Student: The site on this target, a HigA family antitoxin from the Rhizobium/Agrobacterium group, features a phenylalanine jutting from a helix beside an arginine. The binder is a nanobody, numbered sequentially along its chain.

Target: MRHVSPLDGPTAEPSGPGSALADLLKKINVSQEDFADAIQTSRFTVNQIVNGKRKVTTAMALKIAKSTNTSAAFWLNLQRDVDAYEAHLRIAEELEAVRVVRKATPPELLVVHLD

Starting nanobody: QVQLVESGGGLVQAGGSLRLSCAASGRIFNIDLMGWFRQAPGKEREFVAVVSVSSGITDYAHSVKGRFTISRDNAKNTVYLQMNSLKPEDTAVYYCAVEEELGGGDYKTYWGQGTQVTVSS

How should I read the results?

Tutor: Every structure and outcome is computed, and no experiment supports them. Each step changes the nanobody and is compared with the best design so far.

Student: The first change is S52I in CDR2, where serine rests against target F44.

Tutor: It ranks far lower, and no reliable pose emerges. Isoleucine seems a natural partner for an aromatic ring, so the contacts don't explain this.

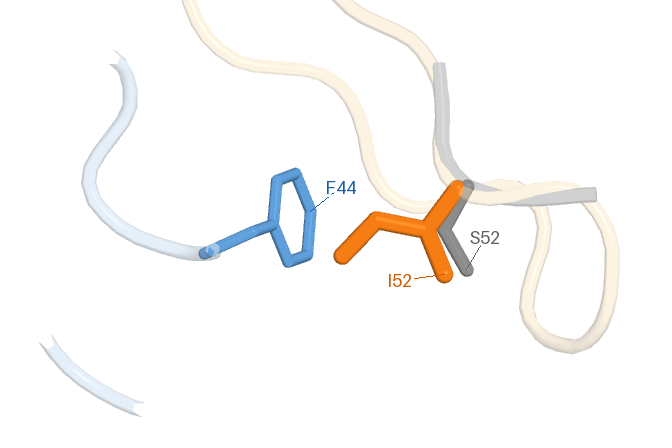
S52I overlaid on the earlier pose near F44, with the old side chain gray, the new one orange and target residues blue. In every panel, a dashed line is a polar contact in that particular model; some don't hold up in repeat predictions, and the text doesn't count them.

Student: Next come V50L and D59L in CDR2, with G104Q in CDR3. V50 touches target F44, D59 lies against R43 and F44 and hydrogen-bonds to the R43 backbone, and G104 grazes K55.

Tutor: They come out far behind in the prediction, without a dependable pose. Leucine cannot make the aspartate's hydrogen bond, which may matter, though any of the three could be responsible.

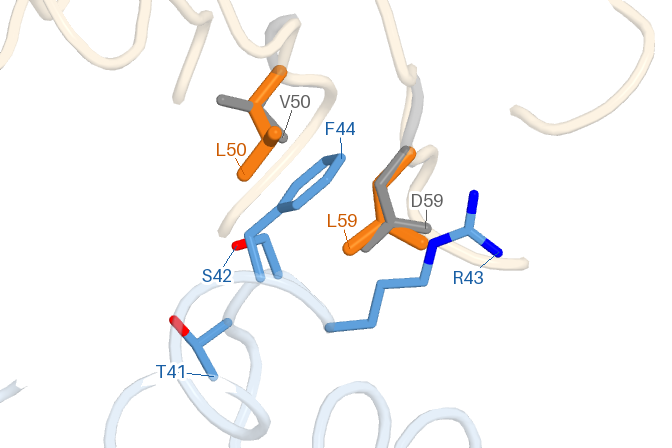
D59L and V50L overlaid on the earlier pose beside target R43 and F44.

Student: What about G103D, G105D and D106E in CDR3? G103 has no steady partner, G105 pairs backbones with target K55, and D106 forms a salt bridge with that lysine.

Tutor: The set is predicted to diminish binding sharply, leaving the placement uncertain. Extra acids look suited to this basic loop, but replacing two glycines may restrict CDR3's shape.

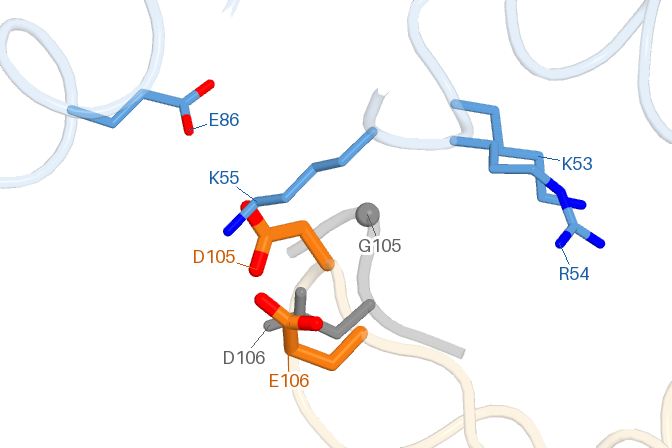
G105D and D106E overlaid on the earlier pose near target K53, R54 and K55.

Student: Then D59F, E101P and G104L? D59 holds the target's R43 backbone, while the CDR3 pair make little or no contact.

Tutor: This ranks much lower, with no trustworthy complex. The aspartate's hydrogen bond is again unavailable, and proline could also distort the loop.

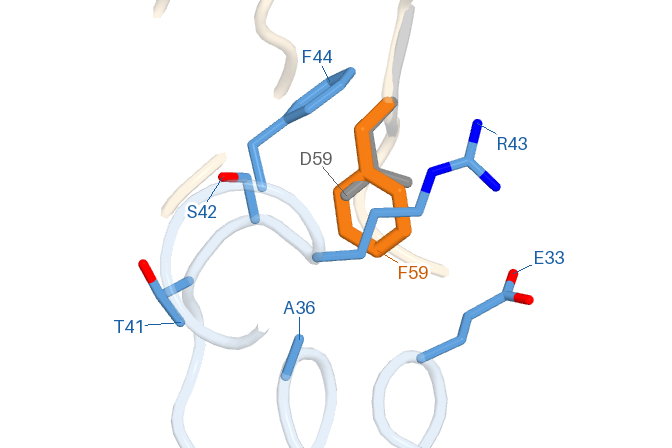
D59F overlaid on the earlier pose beside target S42, R43 and F44.

Student: Now D106N alone, at the aspartate that packs and pairs charges with target K55.

Tutor: It ranks higher and becomes the best design so far. Asparagine still lies against K55, without the salt bridge. In the framework, F47 gains contact with target Q40 and H62 a hydrogen bond to target D34. Perhaps the exposed charge pair contributes little and the nanobody settles better without it.

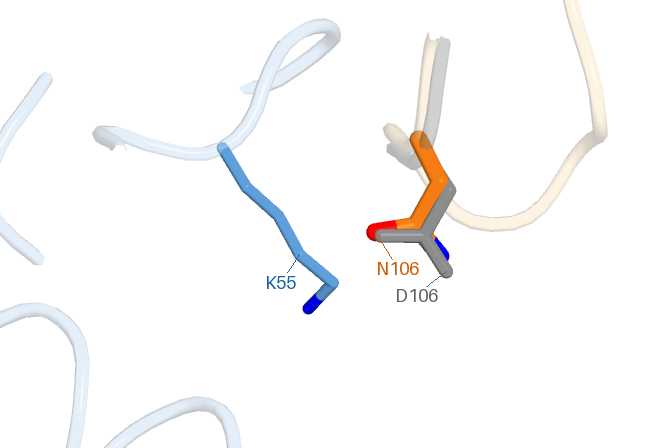
D106N beside target K55.

Student: With N106 kept, how does L33W fare? That CDR1 leucine sits against target F44.

Tutor: It is predicted to destabilize the complex severely, and no clear pose remains. Tryptophan is probably too bulky for the space beside the ring.

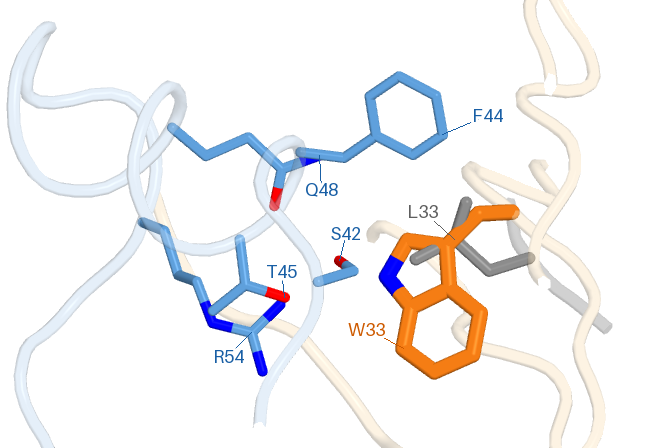
L33W near target F44, T45 and Q48.

Student: Consider D32E, G104I and Y107R. D32 in CDR1 hydrogen-bonds to target Q48, G104 brushes K55, and Y107 in CDR3 lies against R54.

Tutor: The trio falls far behind in the prediction, with no settled placement. An arginine facing target R54 could be repelled, though its effect isn't isolated.

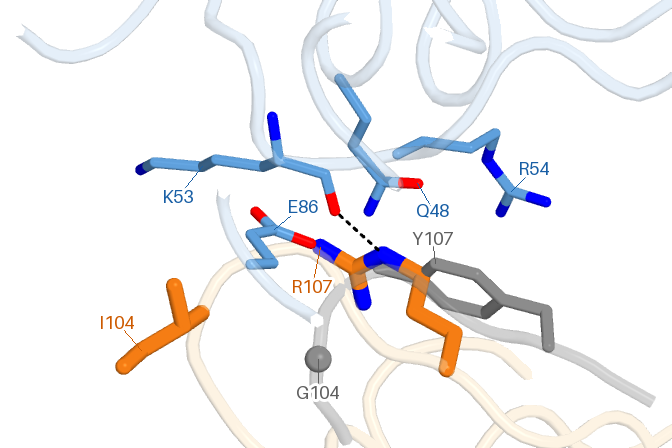
Y107R and G104I near target Q48, K53 and R54.

Student: And L33I, E99D and N106R? L33 contacts target F44, E99 in CDR3 forms a salt bridge with R54, and N106 touches K55.

Tutor: They rank far lower and yield no convincing pose. A shorter acid may not reach R54, and arginine puts positive charge beside K55. Branching at position 33 might also fit poorly.

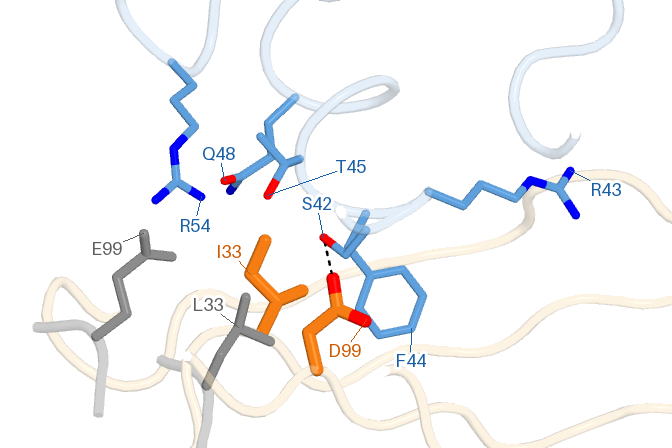
L33I and E99D near target F44 and R54.

Student: What does E99Q do by itself, at the glutamate paired with target R54?

Tutor: It is predicted to diminish binding greatly, and the pose becomes unreliable. Glutamine keeps the length but drops the charge, suggesting that this salt bridge matters far more than the one from position 106.

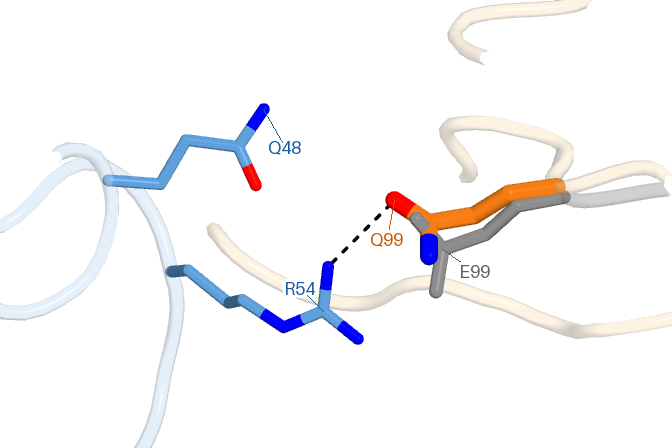
E99Q near target Q48 and R54.

Student: S52I returns, now alongside N106, with the serine only skimming target F44.

Tutor: It ranks far lower here too, without a credible pose. Asparagine at 106 is not enough to accommodate it.

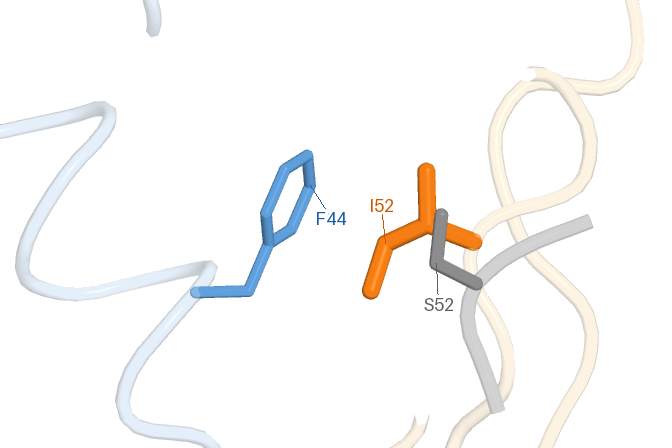
S52I beside target F44.

Student: Suppose S52I comes with L33Q and D59W. L33 and, faintly, S52 touch target F44. D59 now lies along S42, R43 and F44, holding R43 by both backbone hydrogen bond and salt bridge.

Tutor: That comes out far behind, with no firm placement predicted. Tryptophan gives up the charge pairing and glutamine makes the ring's surroundings more polar, but S52I already fares badly alone.

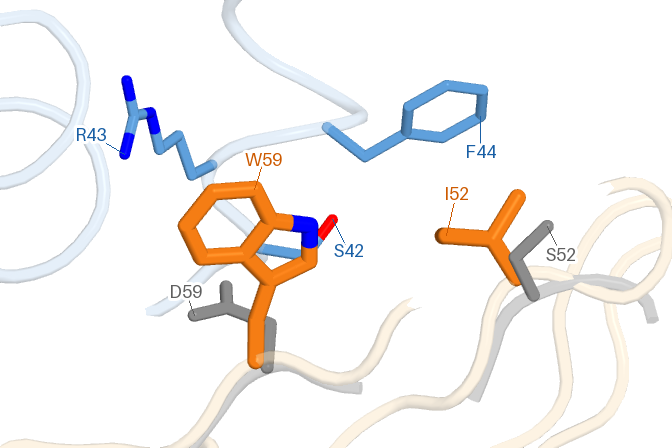
D59W and S52I near target S42, R43 and F44.

Student: How about just G105A, where glycine pairs backbones with target K55?

Tutor: It ranks much lower, although a pose persists. Alanine keeps the backbone bond and packs against target K53, R54 and K55, while binder H62 loses its bond to target D34. Those contacts hardly account for so large a drop.

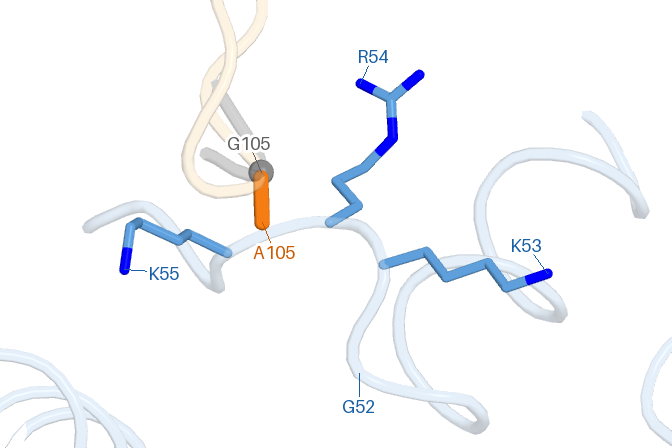
G105A beside target K53, R54 and K55.

Student: Now G105A is joined by I57E and Y107F. G105 has that same backbone bond, I57 in CDR2 touches target F44, and Y107 rests on R54.

Tutor: Together they are predicted to boost binding, and all three carry forward. E57 keeps the F44 contact and adds a salt bridge to target R43. A105 retains its backbone bond and touches K53 and R54, F107 meets Q48 as well as R54, and binder V50 reaches target S42. Since alanine alone does poorly, the gain presumably needs one or both companions.

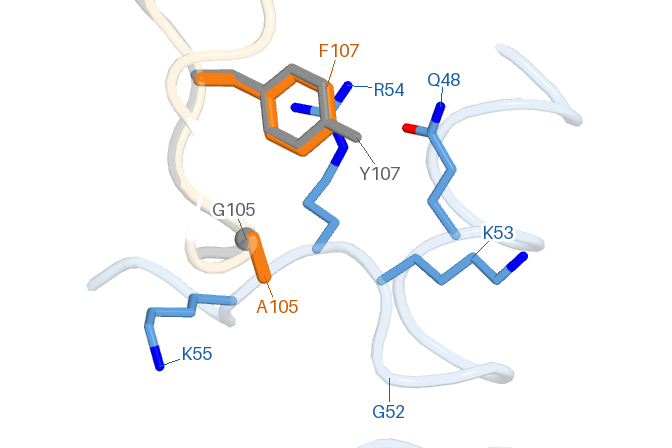
G105A and Y107F near target Q48, K53, R54 and K55.

Student: Next are D32N, T58S and A105S. D32 bonds to target Q48, the backbone of T58 in CDR2 bonds to R43, and A105 lies along K53 to K55.

Tutor: The ranking is essentially unchanged, so the best design so far stands. Those contacts survive, and S105 adds a hydrogen bond to the target's K53 backbone, while binder V50 loses target S42. The bond to Q48 apparently needs no charge.

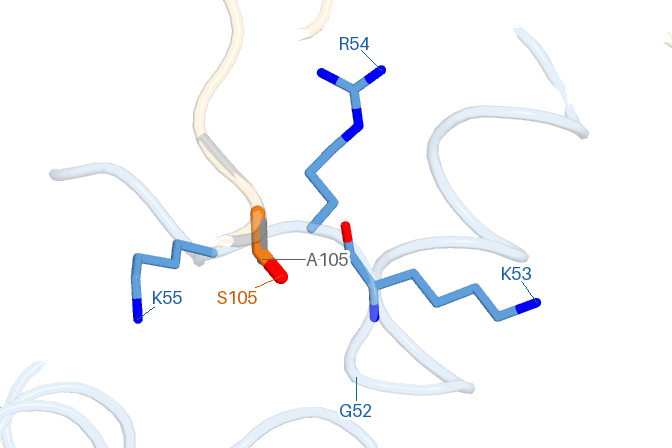
A105S beside target K53, R54 and K55.

Student: What of E57R, E99D and F107Y? E57 pairs with target R43 and touches F44, E99 pairs with R54, and F107 contacts Q48 and R54.

Tutor: They are predicted to destabilize the complex badly, leaving no dependable pose. Both salt bridges are plausibly disrupted, one by charge reversal and the other by a shorter reach.

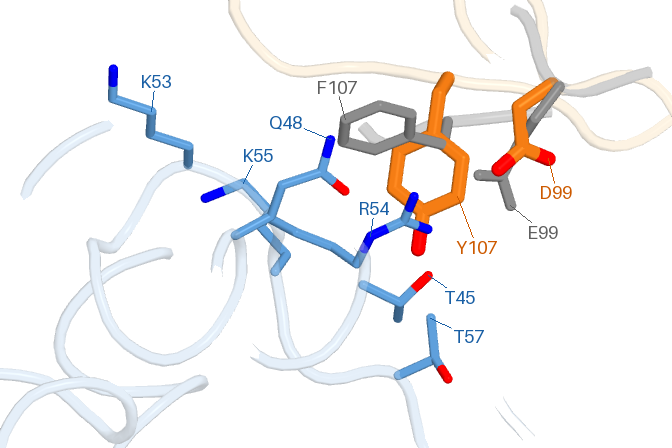
F107Y and E99D overlaid on the earlier pose near target Q48 and R54.

Student: Then F29P, L33M and S52I? F29 in CDR1 has no lasting target contact, and L33 and S52 both lie against target F44.

Tutor: This comes out ahead in the prediction and is now the best design so far. M33 and I52 both pack on F44, P29 stays clear of the target, and binder E57 loses its salt bridge with target R43. Flexible methionine may make room for isoleucine, but proline or the changes kept from step 13 could equally explain why I52 is now accepted.

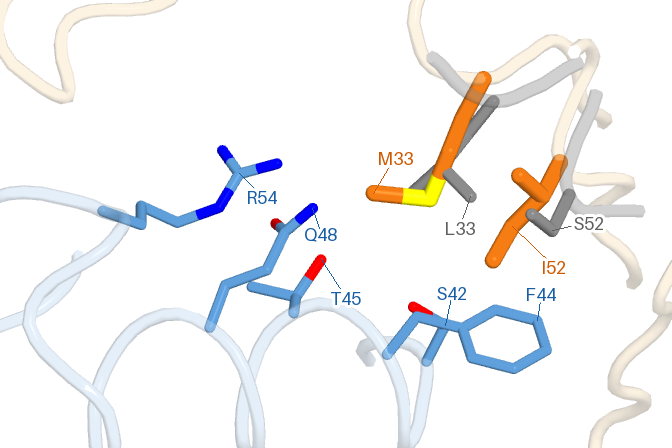
L33M and S52I around target F44.

Student: From there, I52E, A105R and F107I? I52 touches target F44, A105 runs along K53 to K55, and F107 rests on R54.

Tutor: The variant ranks lower. E52 and I107 keep their partners, and R105 keeps the backbone bond while adding target G52 and salt bridges to target D83 and E86. Binder E57 regains its bridge to target R43, but framework E46 loses target Q40. Possibly the new charge pairs cannot offset an acid against F44 and the loss of the ring beside R54.

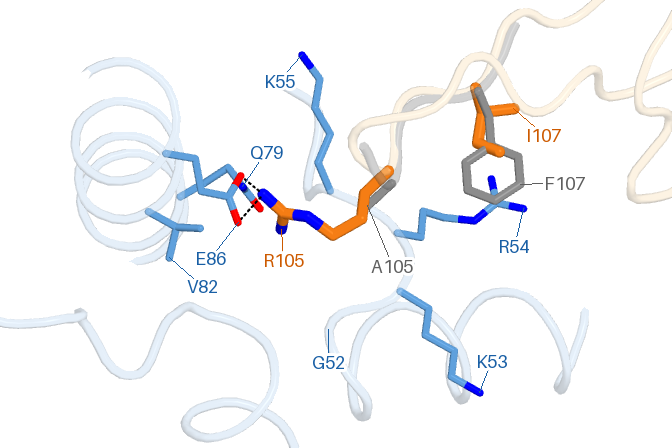
A105R and F107I near target K53, R54, K55 and E86.

Student: And I52L, E99R and N106Y? These positions meet target F44, R54 and K55 respectively, E99 through its salt bridge.

Tutor: They rank far lower, with no reliable pose. Turning that bridge into two facing arginines is the likeliest cause, consistent with E99Q, though the other changes may contribute.

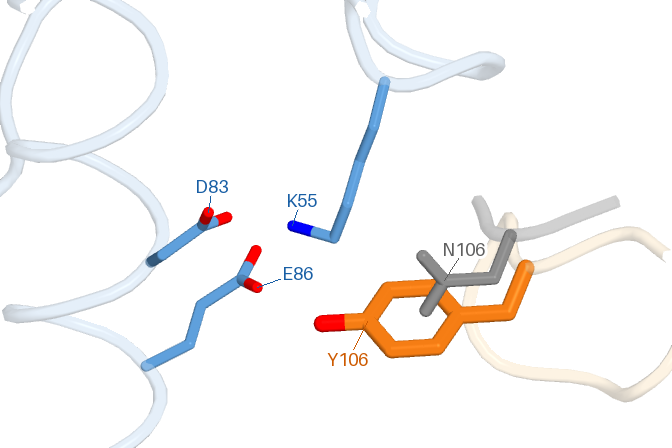
N106Y overlaid on the earlier pose near target K55, D83 and E86.

Student: Which design is best overall?

Tutor: The one from step 16, carrying F29P, L33M, S52I, I57E, G105A, D106N and Y107F. It ranks far higher than the start, with a confidently predicted interface.

Final nanobody: QVQLVESGGGLVQAGGSLRLSCAASGRIPNIDMMGWFRQAPGKEREFVAVVIVSSGETDYAHSVKGRFTISRDNAKNTVYLQMNSLKPEDTAVYYCAVEEELGGANFKTYWGQGTQVTVSS

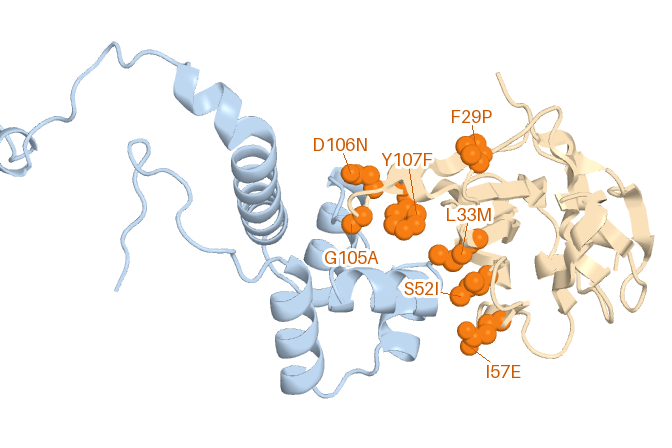
The final complex, with the target pale blue, the binder pale orange and side chains that differ from the start as orange spheres.

Student: So what does this target want from a binder?

Tutor: The predictions favor surrounding target F44 with medium-sized, nonpolar side chains, here M33, V50 and I52, though I52 is favored only in combination. They favor E99 facing target R54, and every variant giving up D59, which holds target R43, does poorly.

Along the target's K53 to K55 loop, the preferred arrangement is a small residue at 105 making a backbone bond, neutral asparagine at 106 and an aromatic ring at 107. Position 32 offers a hydrogen bond to target Q48, while framework F47 covers target Q40 to S42, H62 meets target D37, and K65 pairs with target E33.

The predictions argue against tryptophan at 33, losing the charge at 99, and making S52I or G105A in isolation. Less certainly, they disfavor arginines facing target R43, R54 or K55, and replacing G104. An added salt bridge does not by itself mean stronger predicted binding.